A minibinder against UPF0102 protein A2Y33_03035

The surface covered here is one long helix of the target together with the strand and loops beside it. The helix offers greasy side chains, methionine, isoleucine and leucine, set among lysines and glutamates. Next to it, an exposed phenylalanine sits near more lysine and glutamate, so a binder must combine packing with well-placed charge. The target is UPF0102 protein A2Y33_03035, from an unclassified member of the Spirochaetota, and the sequence used may be a single domain of it. The structures are models and the outcomes are forecasts of how binding would change; nothing was measured.

Target sequence: MAKSNKAFGDYGEDIAGRYLEGLGYRLLAKNYRNRYGEIDLILLDNGVLVLAEVKIRRNPDDAGLEDTISMTKIKKILKCAEIYLEGNVVEFKEMRIDAVLVLEGSGAQRINHIKDIY
Starting binder, 74 residues: MREKRPVTDEEARRMRARINAVRDRRFGPGAEDEIEELLAELDDLIEEVGDEDYPAIAKFRIRLLALLRRARRR

Backbone model:
Amino acid sequence: MAKSNKAFGDYGEDIAGRYLEGLGYRLLAKNYRNRYGEIDLILLDNGVLVLAEVKIRRNPDDAGLEDTISMTKIKKILKCAEIYLEGNVVEFKEMRIDAVLVLEGSGAQRINHIKDIY
Amino acid sequence: MREKRPVTDEEARRMRARINAVRDRRFGPGAEDEIEELLAELDDLIEEVGDEDYPAIAKFRIRLLALLRRARRR
């Protein structure tokens, strides 16, 4: 039973990654980090580069998560993605940032996927 | 102290159209120079825009950097 915040976050990223792959997205990287920031998931959706921020919650009453990814975090994600693309050849036409909220309730998983947040 | 300025809808549409035109020409003559000119414009804008407009400008810039890299590899 994983109770640390890091282990629980890694578990959430695994769930979100499988969910998005089930929608047909191609997973390019998971938990990518550099000196400027980190990106939970990097994927390709029909020529769109998707940068996904993942949150996982144990309590459904905390369902307000989708209302905040700070602009500070957005700037870090975008700078981090620029560096990723310097070292990795990816063909894409557009890019977007998505949020994925994973609710890990008793006996049930629920995913709230919000596309193209700013 | 200098205040951050907004990006108008017209500026965004024009920038998007210029980026798309470079892509659609498949890196014909002058594409690298045009990409570099657009990047210089975006570098200036990204220092001037406020938080609300920053993501759009940064995404345009990242797309152009990827296009420039492709143009230089060919």

The starting binder's third helix did most of the work. Near its beginning, Tyr54 packed on the target's Lys75 and Leu78, and Pro55 on Met71, Ile74 and Tyr118. Further along, Ala58 and Ile62 met Leu78, Ile62 also reached Glu82 and Met95, and Lys59 paired with Asp116. Beyond them Arg63 engaged Lys93 and Glu94, Ala66 sat on Phe92, and Arg70 paired with Glu91. In the loop before this helix, Asp51 formed a salt bridge with Lys75. Binder helix 1 ran past the Lys93 side of the site, where Arg23 made only slight contact.

The first candidate carried Arg23Ile + Leu39Phe, and it is predicted to be deleterious. Arg23, on helix 1, had grazed the target's Lys93; Ile23 made no lasting contact. Residue 39, on helix 2, touched nothing on the target in either form. Isoleucine may simply be too short to use this edge of the site, though the pair was not separated. The starting design remained the current lead.

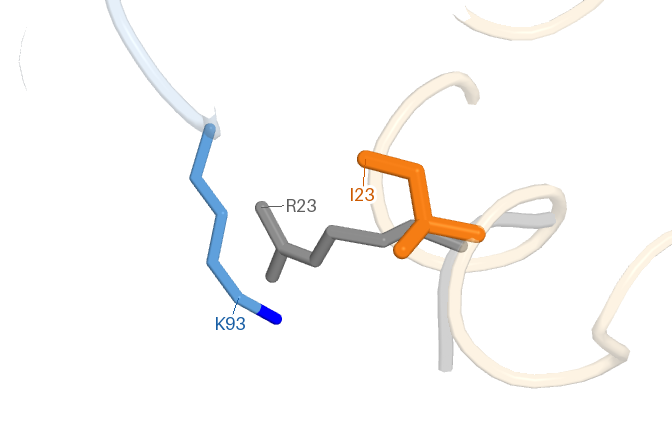
Close-up of Arg23Ile near the target's Lys93, with the old side chain in gray, the new one in orange and the target in blue. The close-ups each come from a single predicted structure, whose polar contacts are dashed; only those that persist from model to model count as bonds in the text.

Next came Tyr54Phe + Pro55Leu + Ala66Glu, all on helix 3, and predicted affinity falls sharply. Phe54 kept its packing on Lys75 but lost Leu78. Leu55 held on to Tyr118 but gave up Met71 and Ile74, while Glu66 still lay against Phe92. Arg70 also lost its salt bridge with the target's Glu91. The likeliest reason is the loss of greasy contact along the target helix, but three substitutions share the result. The lead was unchanged.

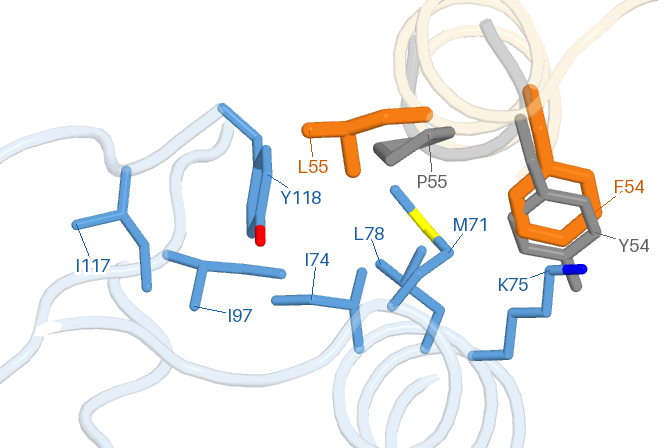
Close-up of Tyr54Phe and Pro55Leu beside the target's Met71, Ile74, Lys75, Leu78 and Tyr118.

Pro55Ile + Arg61Leu + Ile62Tyr also comes out far behind in the prediction. In the lead, Pro55 packed on Met71, Ile74 and Tyr118, Arg61 paired with Glu82, and Ile62 filled the space between Leu78, Glu82 and Met95. The model could not place the three new side chains reliably, so their contacts cannot be read. What is certain is that Leu61 has no charge to offer Glu82, which may be part of the cost. The lead stood.

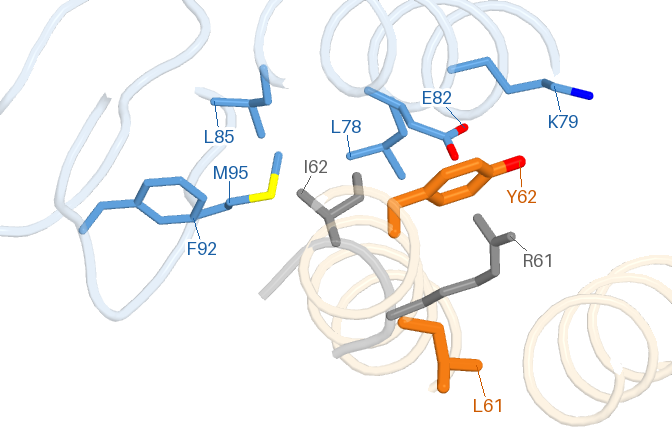
Close-up of Arg61Leu and Ile62Tyr beside the target's Leu78, Glu82 and Met95.

The candidate with Arg2Pro + Ala56Thr is predicted to be beneficial, and it became the current lead. Residue 2 lies in the loop at the start of the chain, and residue 56 is on helix 3. Neither touched the target before or after the change, so the contacts do not explain the gain. An effect on the binder's own fold is possible but not shown.

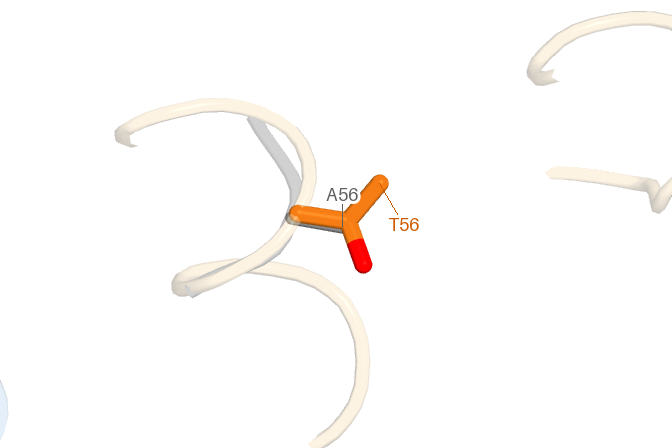
Close-up of Ala56Thr, with no target residue close enough to be drawn.

On that background, Arg23Ser + Tyr54His + Ala66Ile is predicted to diminish binding. In this lead, Arg23 hydrogen-bonded to the backbone of Lys93; Ser23 reached nothing. His54 traded packing on Lys75 for a faint touch on Tyr118, and Ile66 moved from Phe92 to Leu85. Lys59 gained a hydrogen bond to the backbone of Met95, but packing by Asp51, Leu65 and Arg70 disappeared. Serine's small size fits the empty space at 23, though the overall loss belongs to the set. The lead was kept.

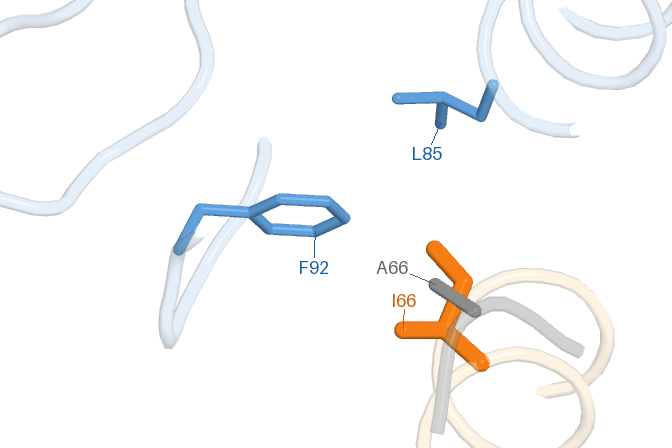
Close-up of Ala66Ile beside the target's Leu85 and Phe92.

Ala66Glu + Arg69Gln + Arg73Tyr followed, and it too is predicted to be deleterious. On paper, little was lost. Glu66 still packed on Phe92, Gln69 exchanged a hydrogen bond to the backbone of Glu86 for one to that of Leu85, and Tyr73 rested more firmly on Val89 than Arg73 had. This end of the site is rich in glutamate, so removing two positive charges and adding a negative one may well have hurt. The lead did not change.

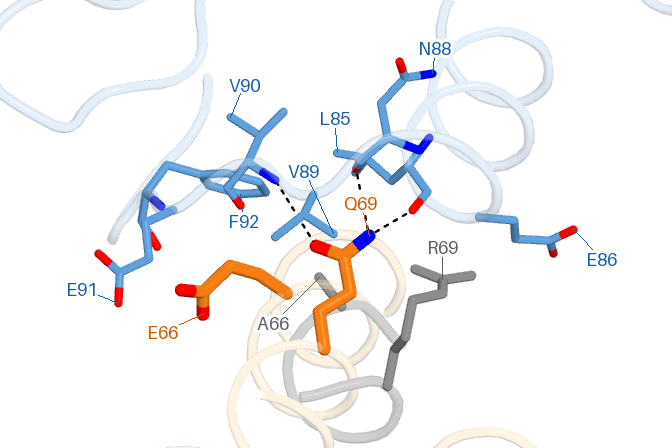
Close-up of Ala66Glu and Arg69Gln beside the target's Leu85, Glu86, Glu91 and Phe92.

With Arg23Phe + Ile46Asp + Leu65Asn, predicted affinity rises, and all three substitutions were carried forward. Phe23 packed across Glu91, Phe92 and Lys93, where Arg23 had made a single hydrogen bond. Nearby on helix 1, Asn20 now packed on Lys93 and Asp24 formed a salt bridge with it. Residue 46, on helix 2, touched nothing in either form, and Asn65 had less contact with Glu82 than Leu65. Asp51 also lost its packing on Met71, and Arg61 its salt bridge with Glu82. The broad, flat ring at 23 is a plausible source of the gain, but the trio was not separated.

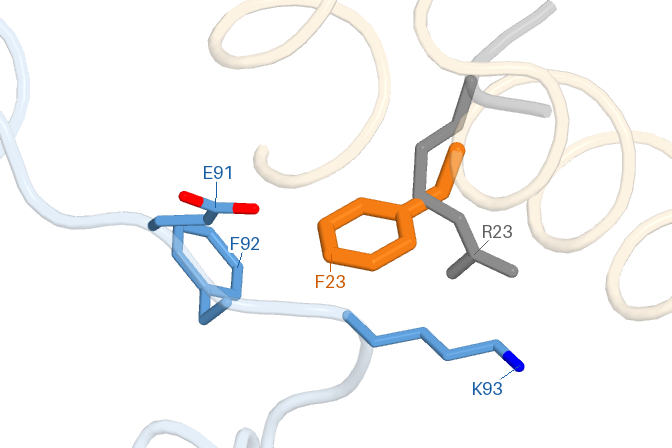
Close-up of Arg23Phe beside the target's Glu91, Phe92 and Lys93.

The next candidate, Phe23Tyr + Arg63Ile + Ala66Ile, is predicted to be strongly deleterious. Tyr23 kept only Lys93 of the three residues Phe23 had covered. Ile63 still packed on Glu94 and Met95 and added Phe92, but lost the hydrogen bond to the backbone of Lys93. Ile66 spread over Leu85 and Phe92. Since greasy contact at 63 and 66 did not shrink, the loss of positive charge beside Glu94 is one likely cost. The lead held.

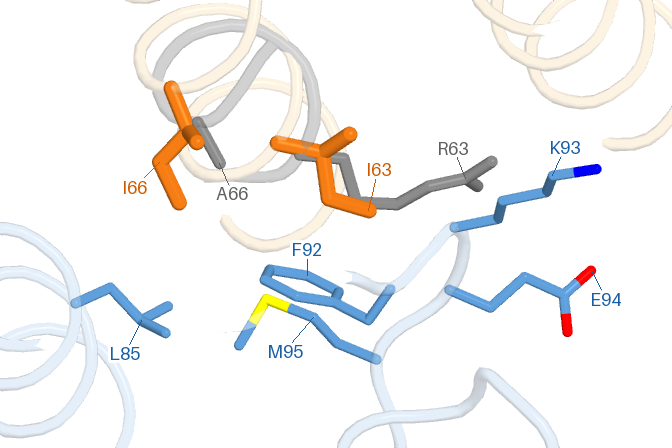
Close-up of Arg63Ile and Ala66Ile beside the target's Leu85, Phe92, Lys93, Glu94 and Met95.

Asn20His + Arg63Lys is predicted to be neutral, so it was not adopted. On helix 1, His20 kept the packing on Lys93 and added both packing on Glu94 and a hydrogen bond to it. On helix 3, Lys63 gave up the hydrogen bond to the backbone of Lys93 but formed a salt bridge with Glu94. Lysine keeps arginine's positive charge, which may be why the exchange was tolerated.

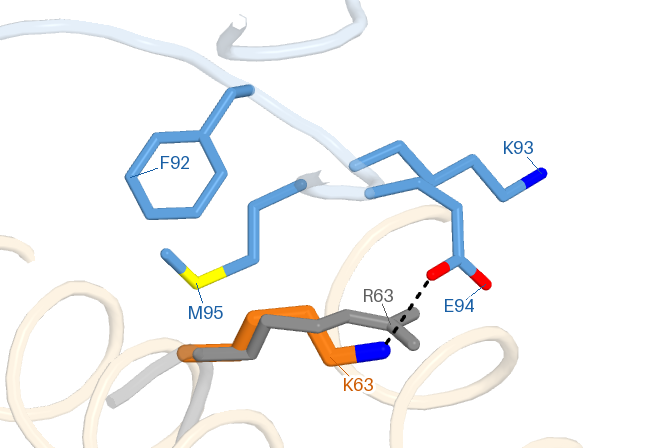
Close-up of Arg63Lys beside the target's Phe92, Lys93, Glu94 and Met95.

The same two substitutions returned with a third, as Asn20His + Phe27Gly + Arg63Lys, and this candidate comes out ahead in the prediction. It became the current lead. His20 again held Lys93 and Glu94, and Lys63 packed on Glu94 and Met95 while keeping the salt bridge. Arg70 lost its packing on Glu91. Phe27Gly was the only difference from the previous candidate, so it appears to have tipped the balance, at least alongside the other two. Residue 27 sits in the loop after helix 1 and never touched the target, so the contacts do not say why.

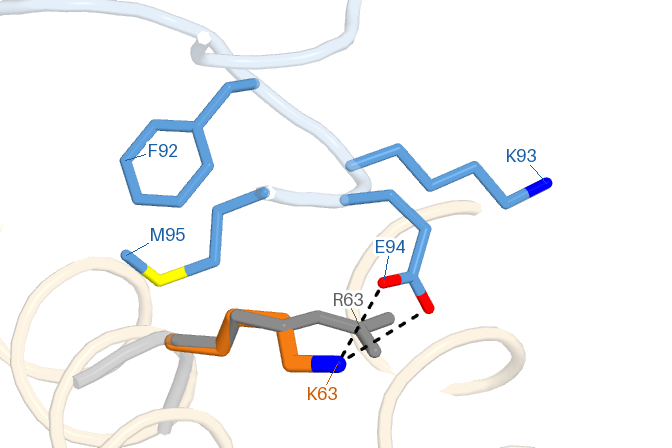
Close-up of Arg63Lys, in the candidate with Phe27Gly, beside the target's Glu94 and Met95.

Tyr54Leu + Lys59Arg then produced a large predicted drop. Arg59 did well by its contacts: it kept Met95 and the salt bridge with Asp116, and added packing on Leu78 and a hydrogen bond to the backbone of Met95. Leu54, by contrast, touched nothing, where Tyr54 had packed on Lys75 and Leu78. Asp51 lost its salt bridge with Lys75, and Ala58 its packing on Leu78. Leucine's smaller, ringless side chain is the likelier weak point, though position 59 cannot be cleared. The lead stayed.

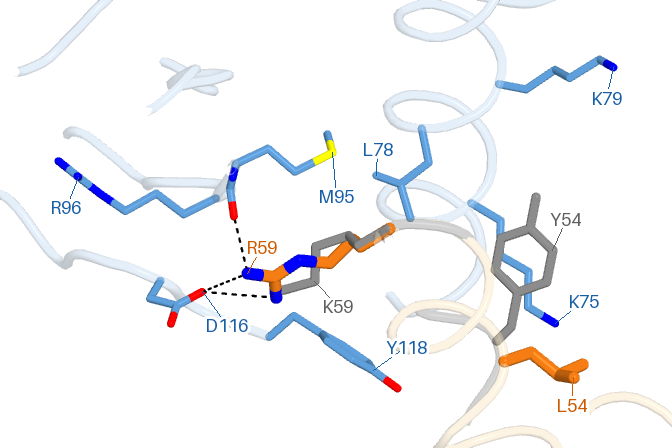
Close-up of Tyr54Leu and Lys59Arg beside the target's Lys75, Leu78, Met95 and Asp116.

For Phe23Gln + Glu52Tyr, binding is predicted to be weaker. Gln23 replaced packing on Glu91, Phe92 and Lys93 with one hydrogen bond to the backbone of Phe92. Residue 52, in the loop before helix 3, went from a light touch on Met71 to none. Lys63 also swung away from Glu94, losing its salt bridge. A polar side chain seems a poor substitute for the ring at 23. The lead was retained.

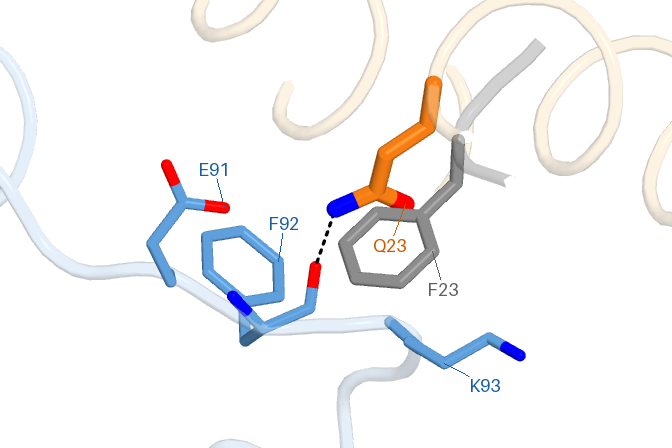
Close-up of Phe23Gln beside the target's Glu91, Phe92 and Lys93.

Asp24Glu + Tyr54Trp + Ala58Leu is predicted to be deleterious by a wide margin. Glu24 lost the salt bridge with Lys93 despite having the same charge as aspartate. Trp54 gained Met71 and kept Lys75 but lost Leu78, which Leu58 still covered. On helix 1, His20 let go of Glu94 and Phe23 of Glu91. The larger side chains on helix 3 may have fitted poorly, but the contacts do not settle which substitution did the damage. The lead survived.

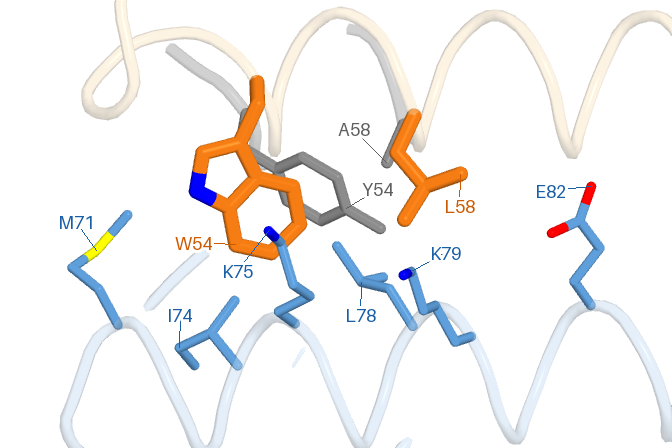
Close-up of Tyr54Trp and Ala58Leu beside the target's Met71, Lys75 and Leu78.

His20Glu + Arg26Glu + Lys63Leu also falls far behind the lead in predicted affinity. Glu20 and Glu26 made no steady contact, whereas His20 had held Lys93 and Glu94, and Arg26, in the loop after helix 1, had paired with Glu91. Leu63 packed on Phe92 and Lys93 but could not replace the salt bridge with Glu94. The probable reason is charge: acids were placed where the target is already acidic, and a helpful lysine was removed. The lead stood.

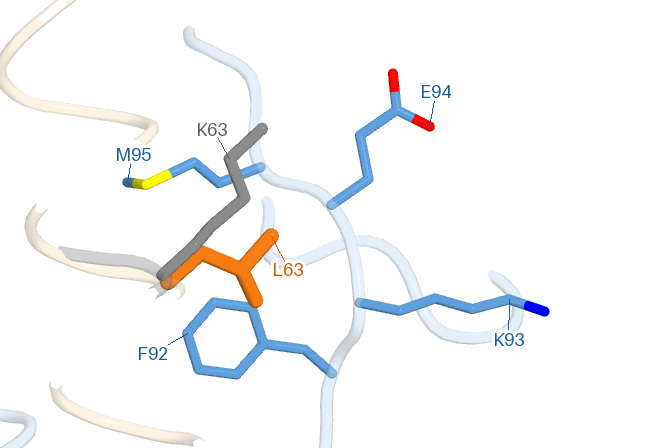
Close-up of Lys63Leu beside the target's Phe92, Lys93, Glu94 and Met95.

Phe23Trp + Asp51Tyr + Tyr54His is predicted to diminish binding. Trp23 covered the same three residues as Phe23, so the contacts show no fault there. Tyr51, however, lost the salt bridge with Lys75, and His54 kept only a light touch on Tyr118. Asp53 and Pro55 picked up packing on Lys75, apparently without making up the difference. Losing the negative charge at 51 is a reasonable suspect, but only one among three. The lead was unaltered.

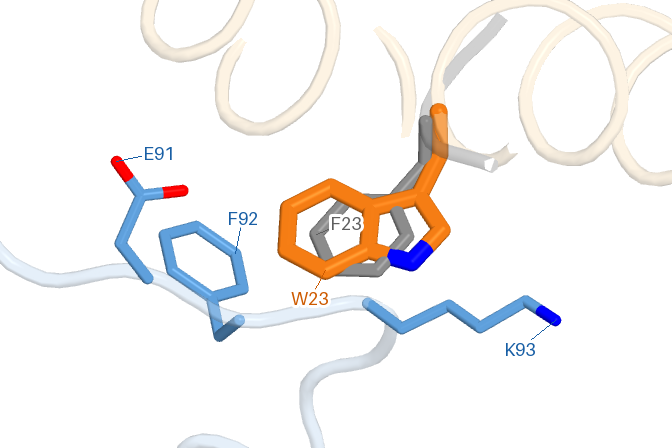
Close-up of Phe23Trp beside the target's Glu91, Phe92 and Lys93.

Phe23Asn + Asp51Glu + Arg73Phe is likewise predicted to be deleterious. Asn23 barely reached Phe92 and Lys93. Glu51 preserved the salt bridge with Lys75, while Phe73 lost the packing on Val89 that Arg73 had supplied. Helix 1 loosened more widely, as His20 and Asp24 both lost contact with Lys93. Asparagine is probably too small and polar to replace the ring at 23. The lead remained in place.

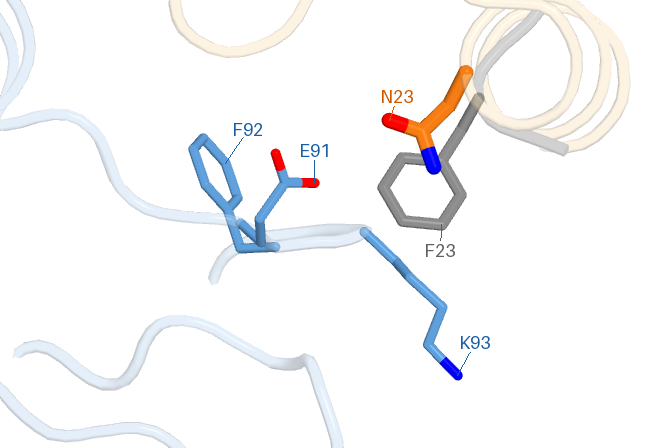
Close-up of Phe23Asn beside the target's Glu91, Phe92 and Lys93.

Met15Phe + Phe23Ile + Tyr54Asp is also expected to bind less well than the lead. Residue 15, on helix 1, touched nothing in either form. Ile23 kept Lys93 but lost Glu91 and Phe92, and Asp54 made no steady contact. Neighboring Asp53 formed a salt bridge with Lys79 and packed on Lys75, yet Lys63 lost its packing on Glu94 and Met95. Replacing two aromatic rings with smaller side chains is the simplest explanation. This candidate was not adopted.

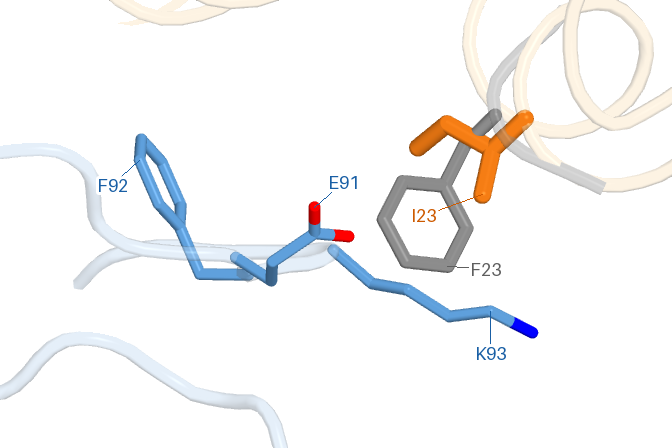
Close-up of Phe23Ile beside the target's Glu91, Phe92 and Lys93.

The best design was therefore the lead carrying Arg2Pro, Ala56Thr, Arg23Phe, Ile46Asp, Leu65Asn, Asn20His, Phe27Gly and Arg63Lys. Its predicted affinity is far above that of the starting binder, and its modeled interface is confident.

Best design: MPEKRPVTDEEARRMRARIHAVFDRRGGPGAEDEIEELLAELDDLDEEVGDEDYPTIAKFRIKLNALLRRARRR

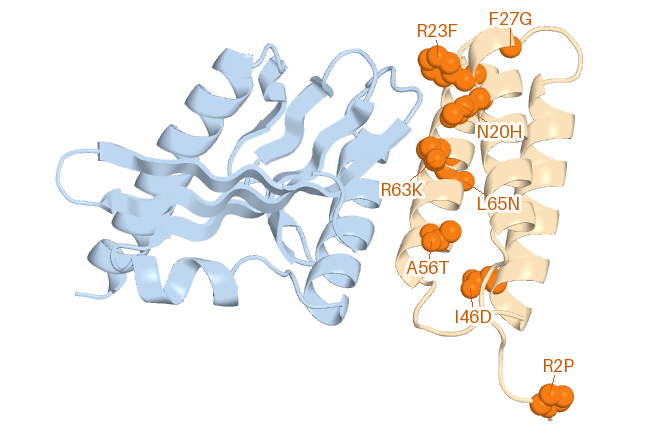
The whole complex, with the target in pale blue, the binder in pale orange and the side chains that differ from the start as orange spheres.

What this target wants, as far as the predictions go, is a greasy, aromatic center framed by matched charges. On helix 1, they favor phenylalanine at 23, lying over Glu91, Phe92 and Lys93. Isoleucine, serine, glutamine and asparagine there all lost contact in candidates that fared worse; tyrosine and tryptophan fared no better, but always in mixed company. Histidine at 20 suits Lys93 and Glu94, and aspartate at 24 pairs with Lys93.

On helix 3, the predictions favor keeping Tyr54 against Lys75 and Leu78, and Pro55 against Met71, Ile74 and Tyr118. Every candidate that altered either fell behind, though never through that change alone. Ala58 and Ile62 cover Leu78, and small Ala66 fits against Phe92; glutamate and isoleucine at 66 appeared only in losing sets. A positive charge at 63 is favored beside Glu94, with lysine serving at least as well as arginine, while isoleucine and leucine came with large losses. Lys59 facing Asp116, Arg26 and Arg70 facing Glu91, and Asp51 facing Lys75 complete the pattern of opposite charges.

The things to avoid are acids near Glu91 and Glu94, small or polar side chains at 23, and the loss of the ring at 54. Contacts alone are not a sufficient guide, either: some candidates kept or gained them and still fell behind, while Phe27Gly seemed to help without touching the target at all.